Side-chain changes in a nanobody against Txp40

The target was Txp40, an insecticidal toxin from Xenorhabdus.

Target sequence: MVWVVDDERAEWAQIPRAAENKYDEWVRIIVENNRSPSDAARDIGDSNFKMLSGATELYTIRLSQRHRVLFTIDSVNEIVRVLQVGGHT

Starting nanobody, numbered sequentially along the chain: EVQLVESGGGLVQAGGSLRLSCAASGFSFRFGDMGWYRQAPGKQRVVVASITYRGSTNYANSVKGRFTISRDNAKNTVYLQMNSLKPEDTAVYYCARLLHGPGPIPSSWGQGTQVTVSS

The predicted pose of the binder on its target:
Amino acid sequence: MVWVVDDERAEWAQIPRAAENKYDEWVRIIVENNRSPSDAARDIGDSNFKMLSGATELYTIRLSQRHRVLFTIDSVNEIVRVLQVGGHT
Amino acid sequence: EVQLVESGGGLVQAGGSLRLSCAASGFSFRFGDMGWYRQAPGKQRVVVASITYRGSTNYANSVKGRFTISRDNAKNTVYLQMNSLKPEDTAVYYCARLLHGPGPIPSSWGQGTQVTVSS
Repeated sequence: MVWVVDDERAEWAQIPRAAENKYDEWVRIIVENNRSPSDAARDIGDSNFKMLSGATELYTIRLSQRHRVLFTIDSVNEIVRVLQVGGHT
Repeated sequence: EVQLVESGGGLVQAGGSLRLSCAASGFSFRFGDMGWYRQAPGKQRVVVASITYRGSTNYANSVKGRFTISRDNAKNTVYLQMNSLKPEDTAVYYCARLLHGPGPIPSSWGQGTQVTVSS
């Protein structure tokens, strides 16, 4: 099994180019280096990977002071399902 | 809703050329990985070519050097240029959106366009 990222149905906000680049880097590390979403977030640094309080299996990483990615993780099948890109923190 | 609409299929003589187009909507095309698949009568649907959102391409051995996948993000369109066509290339050709991953994993399909190569 290798990690894949499914952002097919993600909702996209307008985000700065720097935030897009951070999203691109996170996806690249997951799929090209076969890293979990948390390991990839650690690899790019300053991403504040966390599970949302009170929610089952909802996670975020930070793209900027104001923008985040909201996603779920299927660890058994190694699928990251992206729900939002650019949601406010 | 993801929509993929293929066009450009038809009847062509062996040695000829066709260019297939796939107009995409319902997702962020700039970040989509895309592929072309084909299904010959009585056969399984198989990958022909793929292109990542960063522009990296891959081809089945049977079409290398003859087919070229490309994309135009301004038009939300992916293309398959097919040159030196052979009767064995006769199939329904499908556009696909792919998951981001090390191999082509289709998540959405078009309806297909028929390509028929006569000898």

All structures and binding effects described here were predicted by computer, and none was measured.

Trial 1. H100F replaced a CDR3 histidine that lay against target V5 and V27, hydrogen-bonded to D7 and paired its backbone with that of V5. Introduced into this binder, the change was a large predicted setback for binding, so the starting design remained the reference. The variant could not be placed reliably on the target. Phenylalanine lacks histidine's ring nitrogens, which suggested that an aromatic ring alone was insufficient.

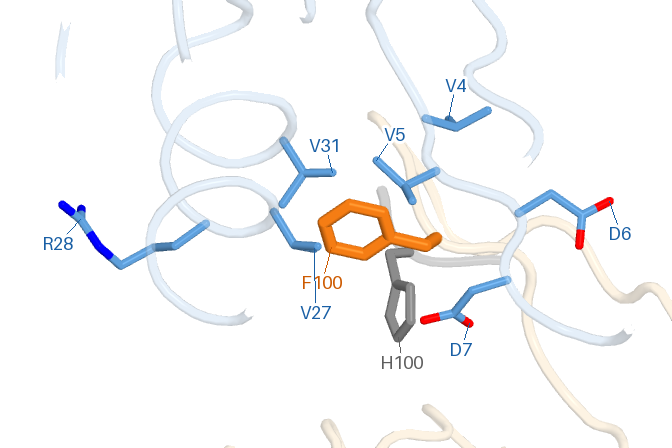
H100F is overlaid on the reference pose, with the old side chain gray, the new one orange and target residues, including V5, D7 and V27, blue. Dashes in these pictures mark polar contacts in a single prediction; the text goes by what most predictions agree on, which may be fewer bonds.

Trial 2. P104G removed a CDR3 proline that had no consistent contact with the target. Predicted engagement persisted essentially unchanged, and the reference was kept. Glycine made no lasting contact either, and the loop apparently did not need proline's rigidity here.

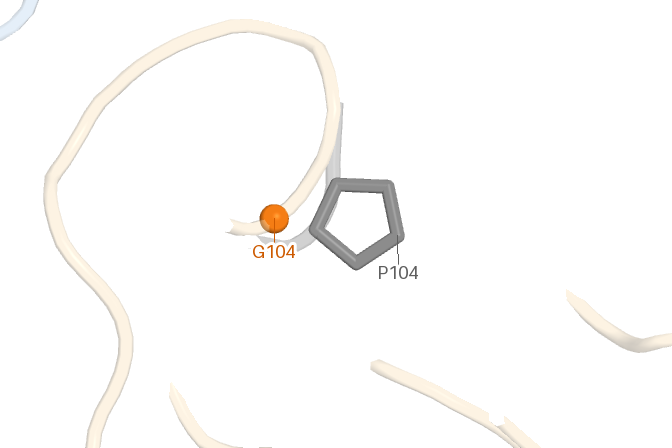
P104G is shown with no target residue near enough to draw.

Trial 3. S108R altered a CDR3 serine that hydrogen-bonded to target E8. The variant was predicted to bind about equally well and was not carried forward. Arginine rested against E8 but also approached the positive target residue R9, so attraction and repulsion may have cancelled.

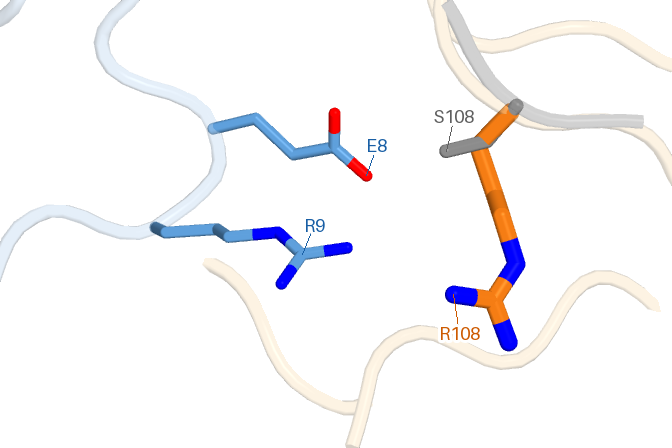
S108R is shown beside target E8 and R9.

Trial 4. S28Y enlarged a CDR1 serine that touched target W12. The takeaway was that predicted binding improved greatly, and this variant became the reference. Tyrosine kept the W12 contact and added a hydrogen bond to target E20, while binder F31 gained contact with target D24. The ring probably covered the tryptophan better while carrying its hydroxyl within reach of the glutamate.

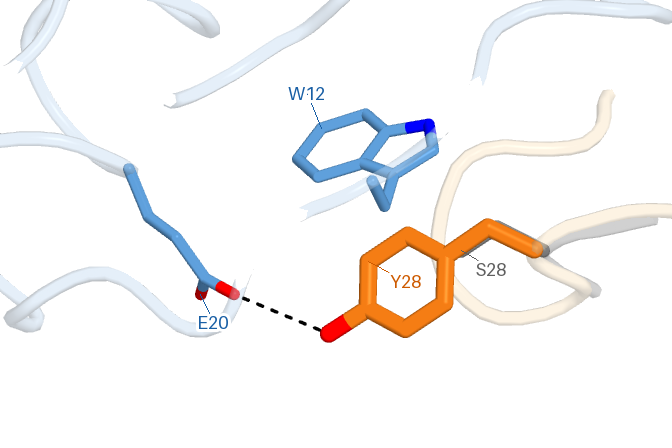
S28Y is shown with target W12 and E20.

Trial 5. R97D reversed the charge of a CDR3 arginine that formed a salt bridge with target D7 and leaned on E8. The change was expected to lower affinity sharply and was discarded. No dependable binding arrangement emerged. An aspartate facing these acidic residues would likely turn attraction into repulsion.

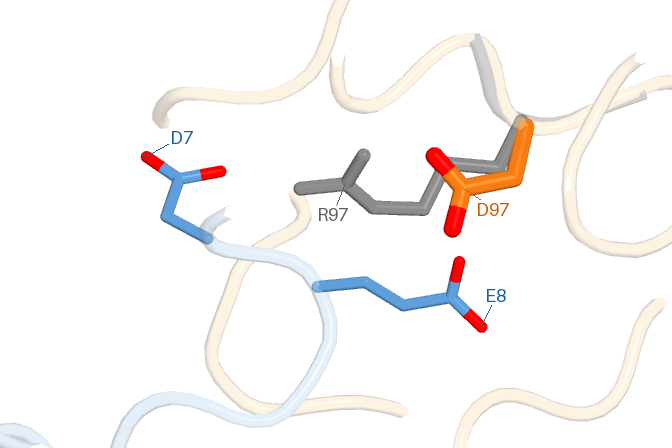
R97D is overlaid on the reference pose near target D7 and E8.

Trial 6. Y28G removed the CDR1 side chain that met target W12 and hydrogen-bonded to E20. Modelled binding dropped steeply, and the reference kept Y28. Glycine had no stable hold on the target, and binder F31 lost its contact with target D24. The missing side chain was the likely cause, perhaps compounded by a looser loop.

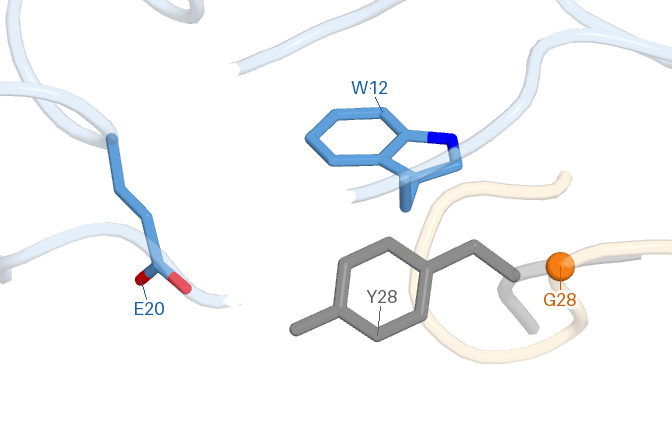
Y28G is shown with target W12 and E20.

Trial 7. R54Y replaced a CDR2 arginine that, in the reference, formed a salt bridge with target D24 while pressing against the similarly charged R28. In this binder, the change was a predicted improvement, making S28Y/R54Y the reference. Tyrosine lay against target R28 and hydrogen-bonded to E32. Relief of charge repulsion, together with that bond, plausibly outweighed the lost salt bridge.

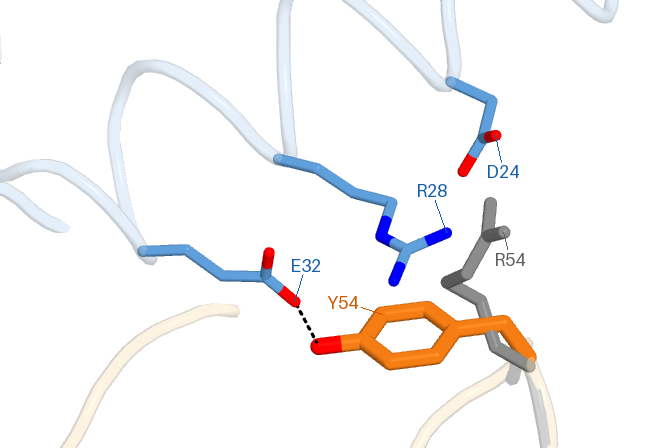
R54Y is shown among target D24, R28 and E32.

Trial 8. F31N put a small polar residue in place of a CDR1 phenylalanine nestled among target W12, E20, Y23 and D24. Predicted engagement waned severely, so F31 stayed. Asparagine still touched W12 and hydrogen-bonded to target D7, but binder Y53 lost its hydrogen bond to D24, and binder H100 its packing against D7. A small amide probably could not fill the space that the ring had occupied.

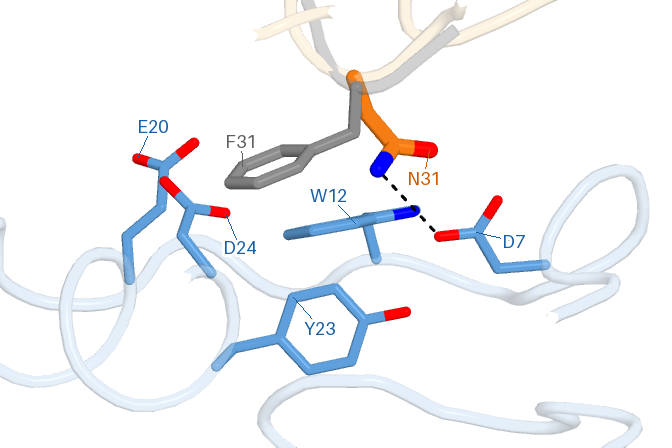
F31N is shown with target D7, W12, E20, Y23 and D24.

Trial 9. G101W introduced tryptophan at a CDR3 glycine that only grazed target V4 and V31. The variant was predicted to bind far worse, and the reference stood. Its position on the target was uncertain. Glycine's sparse contacts may have reflected a tight passage for the backbone, with no room for a large ring.

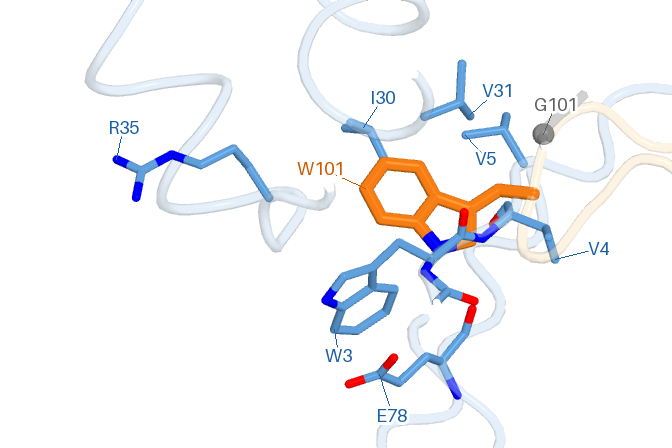
G101W is overlaid on the reference pose near target residues including V4, V5 and V31.

Trial 10. H100Y exchanged the CDR3 histidine that sat against target V5, D7 and V27 and hydrogen-bonded to V5 and D7. The upshot was that computed binding deteriorated greatly, and H100 was retained. No trustworthy pose was found. Tyrosine can donate a hydrogen bond, but its greater length probably put the donor in an unsuitable place.

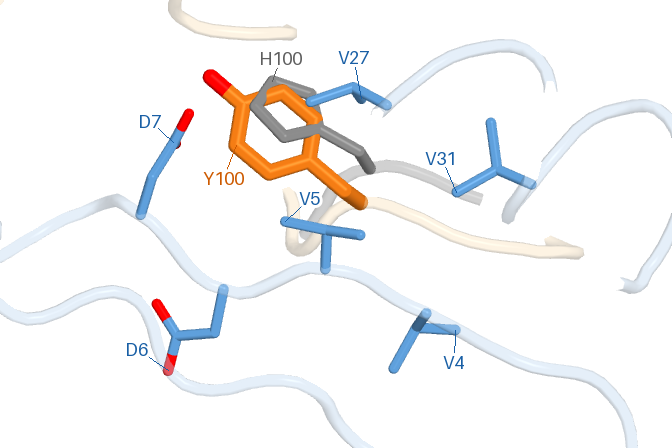
H100Y is overlaid on the reference pose near target V5, D7 and V27.

Trial 11. H100W placed tryptophan at the same site, where histidine bonded to target D7 and the V5 backbone. This was expected to reduce affinity heavily and was not adopted. Again the binder could not be positioned with confidence. Tryptophan has a ring NH, as histidine does, so its bulk was the more likely obstacle.

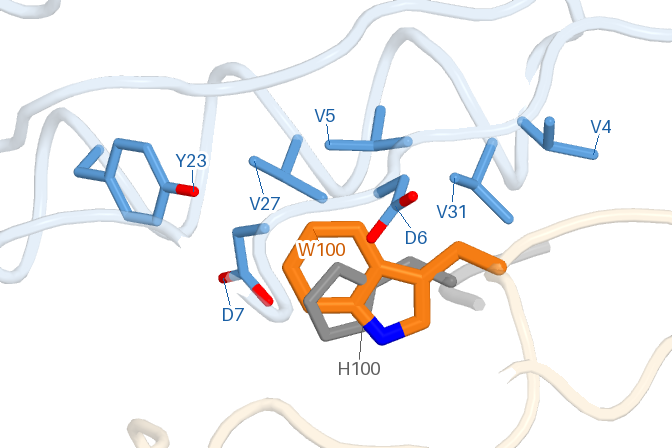
H100W is shown with target residues including V5, D7, Y23 and V27.

Trial 12. Y28L substituted leucine for the CDR1 tyrosine that spanned target W12 and E20. Predicted binding fell, leaving the reference in place. Leucine still touched W12, and binder Y54 gained packing against target E32, but the hydrogen bond from position 28 to E20 was gone. Hydrophobic contact seemed to supply only part of tyrosine's contribution.

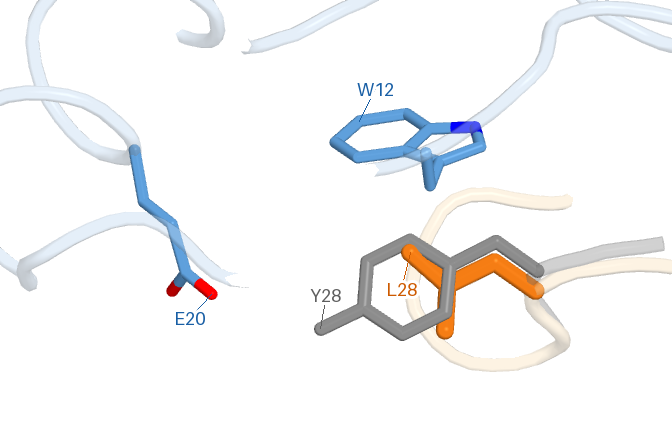
Y28L is shown beside target W12 and E20.

Trial 13. Y53K replaced a CDR2 tyrosine that rested on target D24 and V27 and hydrogen-bonded to D24. Introduced into the reference, it was a major setback for modelled binding and was dropped. Lysine formed a salt bridge with D24 but lost the V27 contact, and binder Y54 no longer bonded to target E32. A complementary charge apparently could not replace the ring's packing.

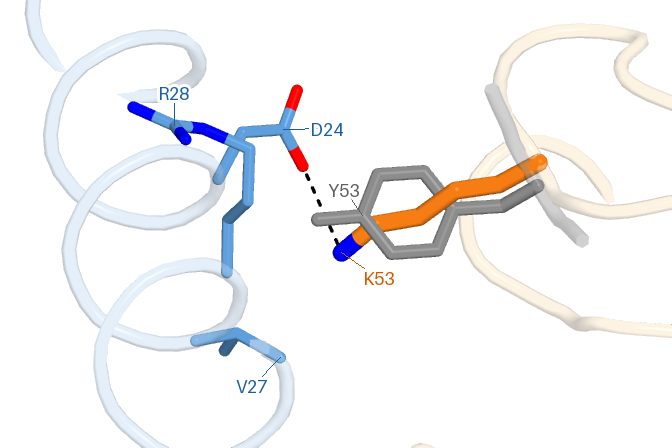
Y53K is shown with target D24, V27 and R28.

Trial 14. Y28T put threonine in place of the CDR1 tyrosine contacting target W12 and E20. Computed engagement of the target weakened, and Y28 stayed. Threonine touched W12 without bonding to E20. Although it has a hydroxyl, its side chain was probably too short to reach the glutamate.

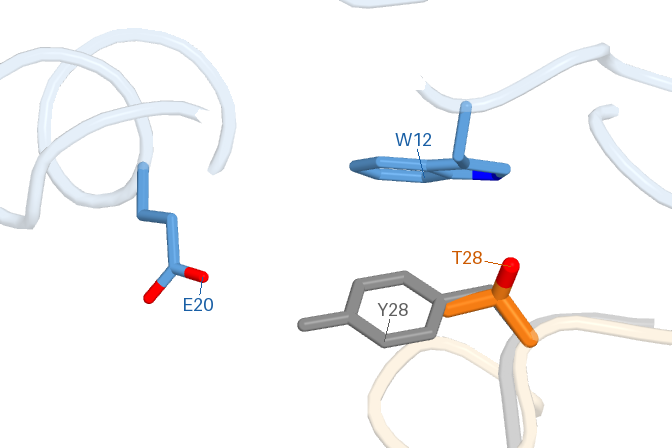
Y28T is shown next to target W12 and E20.

Trial 15. H100R brought arginine to the CDR3 site bordered by target V5, D7 and V27. The variant was predicted to bind much worse and was set aside. It yielded no reliable pose, despite offering a positive charge to D7. Taken with the aromatic replacements, this suggested that the site depended on histidine's compact shape and hydrogen-bonding geometry together.

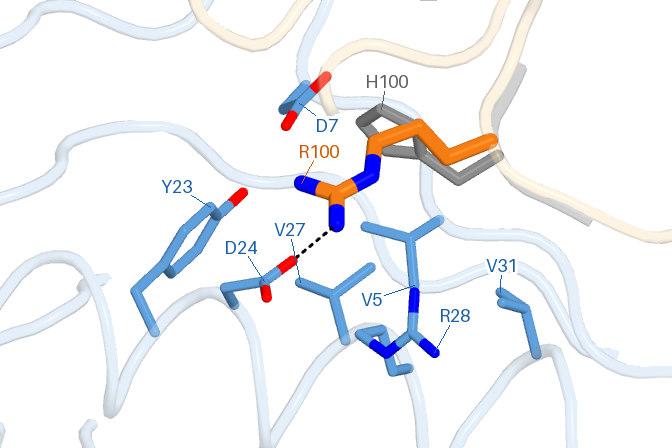
H100R is shown with target residues including V5, D7, D24 and V27.

Trial 16. R97Y replaced the CDR3 arginine that paired with target D7 and touched E8. The result was that predicted binding deteriorated sharply, so R97 remained. The binder adopted a different pose, with Y97 hydrogen-bonded to target E57. Since both neutral and acidic replacements fared badly, the salt bridge to D7 probably helped anchor the original arrangement.

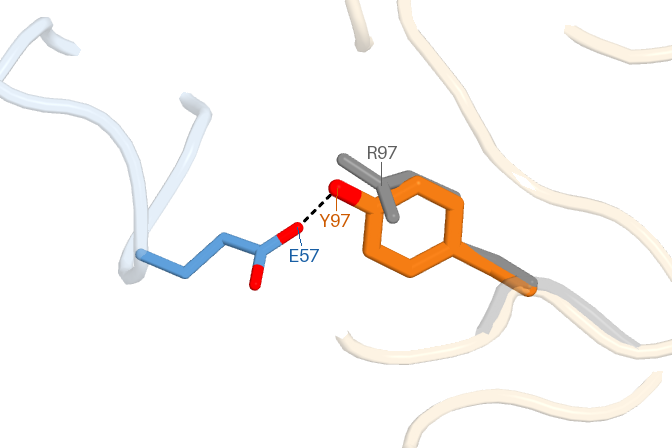
R97Y is shown near target E57, with the reference binder overlaid on the variant's pose.

Trial 17. G101F added a phenyl ring at the CDR3 glycine that lightly brushed target V4 and V31. The change was expected to cut affinity greatly and was rejected. The binder shifted, bringing its F101 against target D6, its Y28 against Q14, and its R30 against E20 and into a hydrogen bond with N21. Meanwhile, binder V2 lost contact with target E8, and target D24 lost its packing with F31 and its hydrogen bond with Y53. As with tryptophan, bulk here seemed incompatible with the original fit.

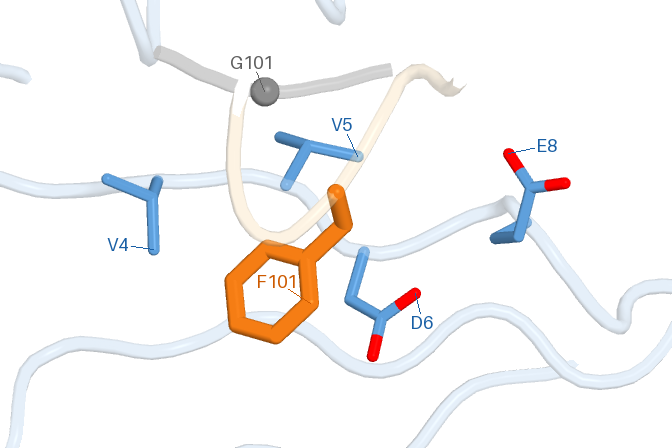
G101F is shown near target V4, V5, D6 and E8, with the reference binder overlaid on the variant's pose.

Trial 18. Y28A trimmed the CDR1 tyrosine that lay on target W12 and bonded to E20. Modelled binding declined, and the reference was unchanged. Alanine kept only the W12 contact. Like serine, leucine and threonine, it touched the tryptophan without matching tyrosine, whose advantage likely came from combining a broad ring with a far-reaching hydroxyl.

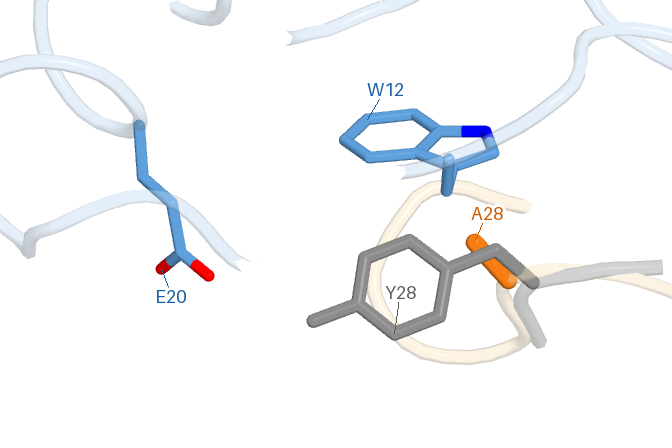
Y28A is shown with target W12 and E20.

The best design overall was S28Y/R54Y. It was predicted to bind far better than the starting nanobody, and its interface was modelled with confidence.

Final sequence: EVQLVESGGGLVQAGGSLRLSCAASGFYFRFGDMGWYRQAPGKQRVVVASITYYGSTNYANSVKGRFTISRDNAKNTVYLQMNSLKPEDTAVYYCARLLHGPGPIPSSWGQGTQVTVSS

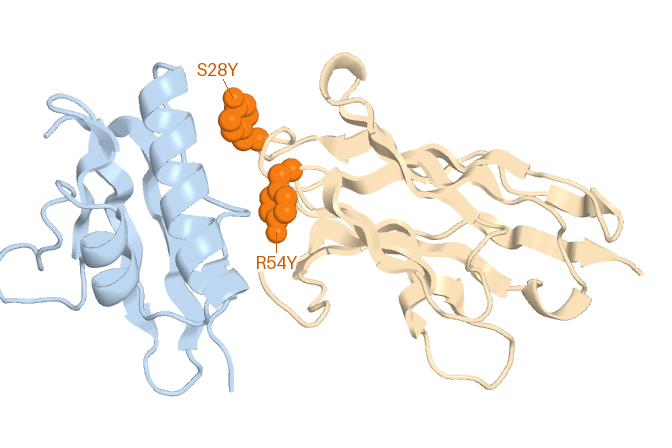
The final complex is shown with the target pale blue, the binder pale orange and the side chains changed by S28Y/R54Y as orange spheres.

Against this target, the predictions favored aromatic side chains in CDR1 and CDR2, facing W12 and the helical surface from E20 to E32. Binder position 28 did best with tyrosine, reaching both W12 and E20, and position 31 with phenylalanine, seated among W12, E20, Y23 and D24. Tyrosines at 53 and 54 each combined packing with a hydrogen bond to an acidic target residue, D24 and E32 respectively.

In CDR3, the predictions favored arginine at 97 opposite target D7 and E8, histidine at 100 against V5 and D7, and glycine at 101. Positions 104 and 108 each tolerated the replacement tried, without benefit. Other contacts, including the salt bridge from binder R30 to target E20 and those of binder V2, L99, P102 and S107, were not tested directly.

The predictions argued against bulky rings at 101, larger substitutes for H100, loss of the positive charge at 97, and removal of the aromatic rings at 28, 31 or 53. They also cautioned against adding positive charge merely because an acidic residue lay nearby: at both 53 and 54, tyrosine was preferred to a side chain that formed a salt bridge.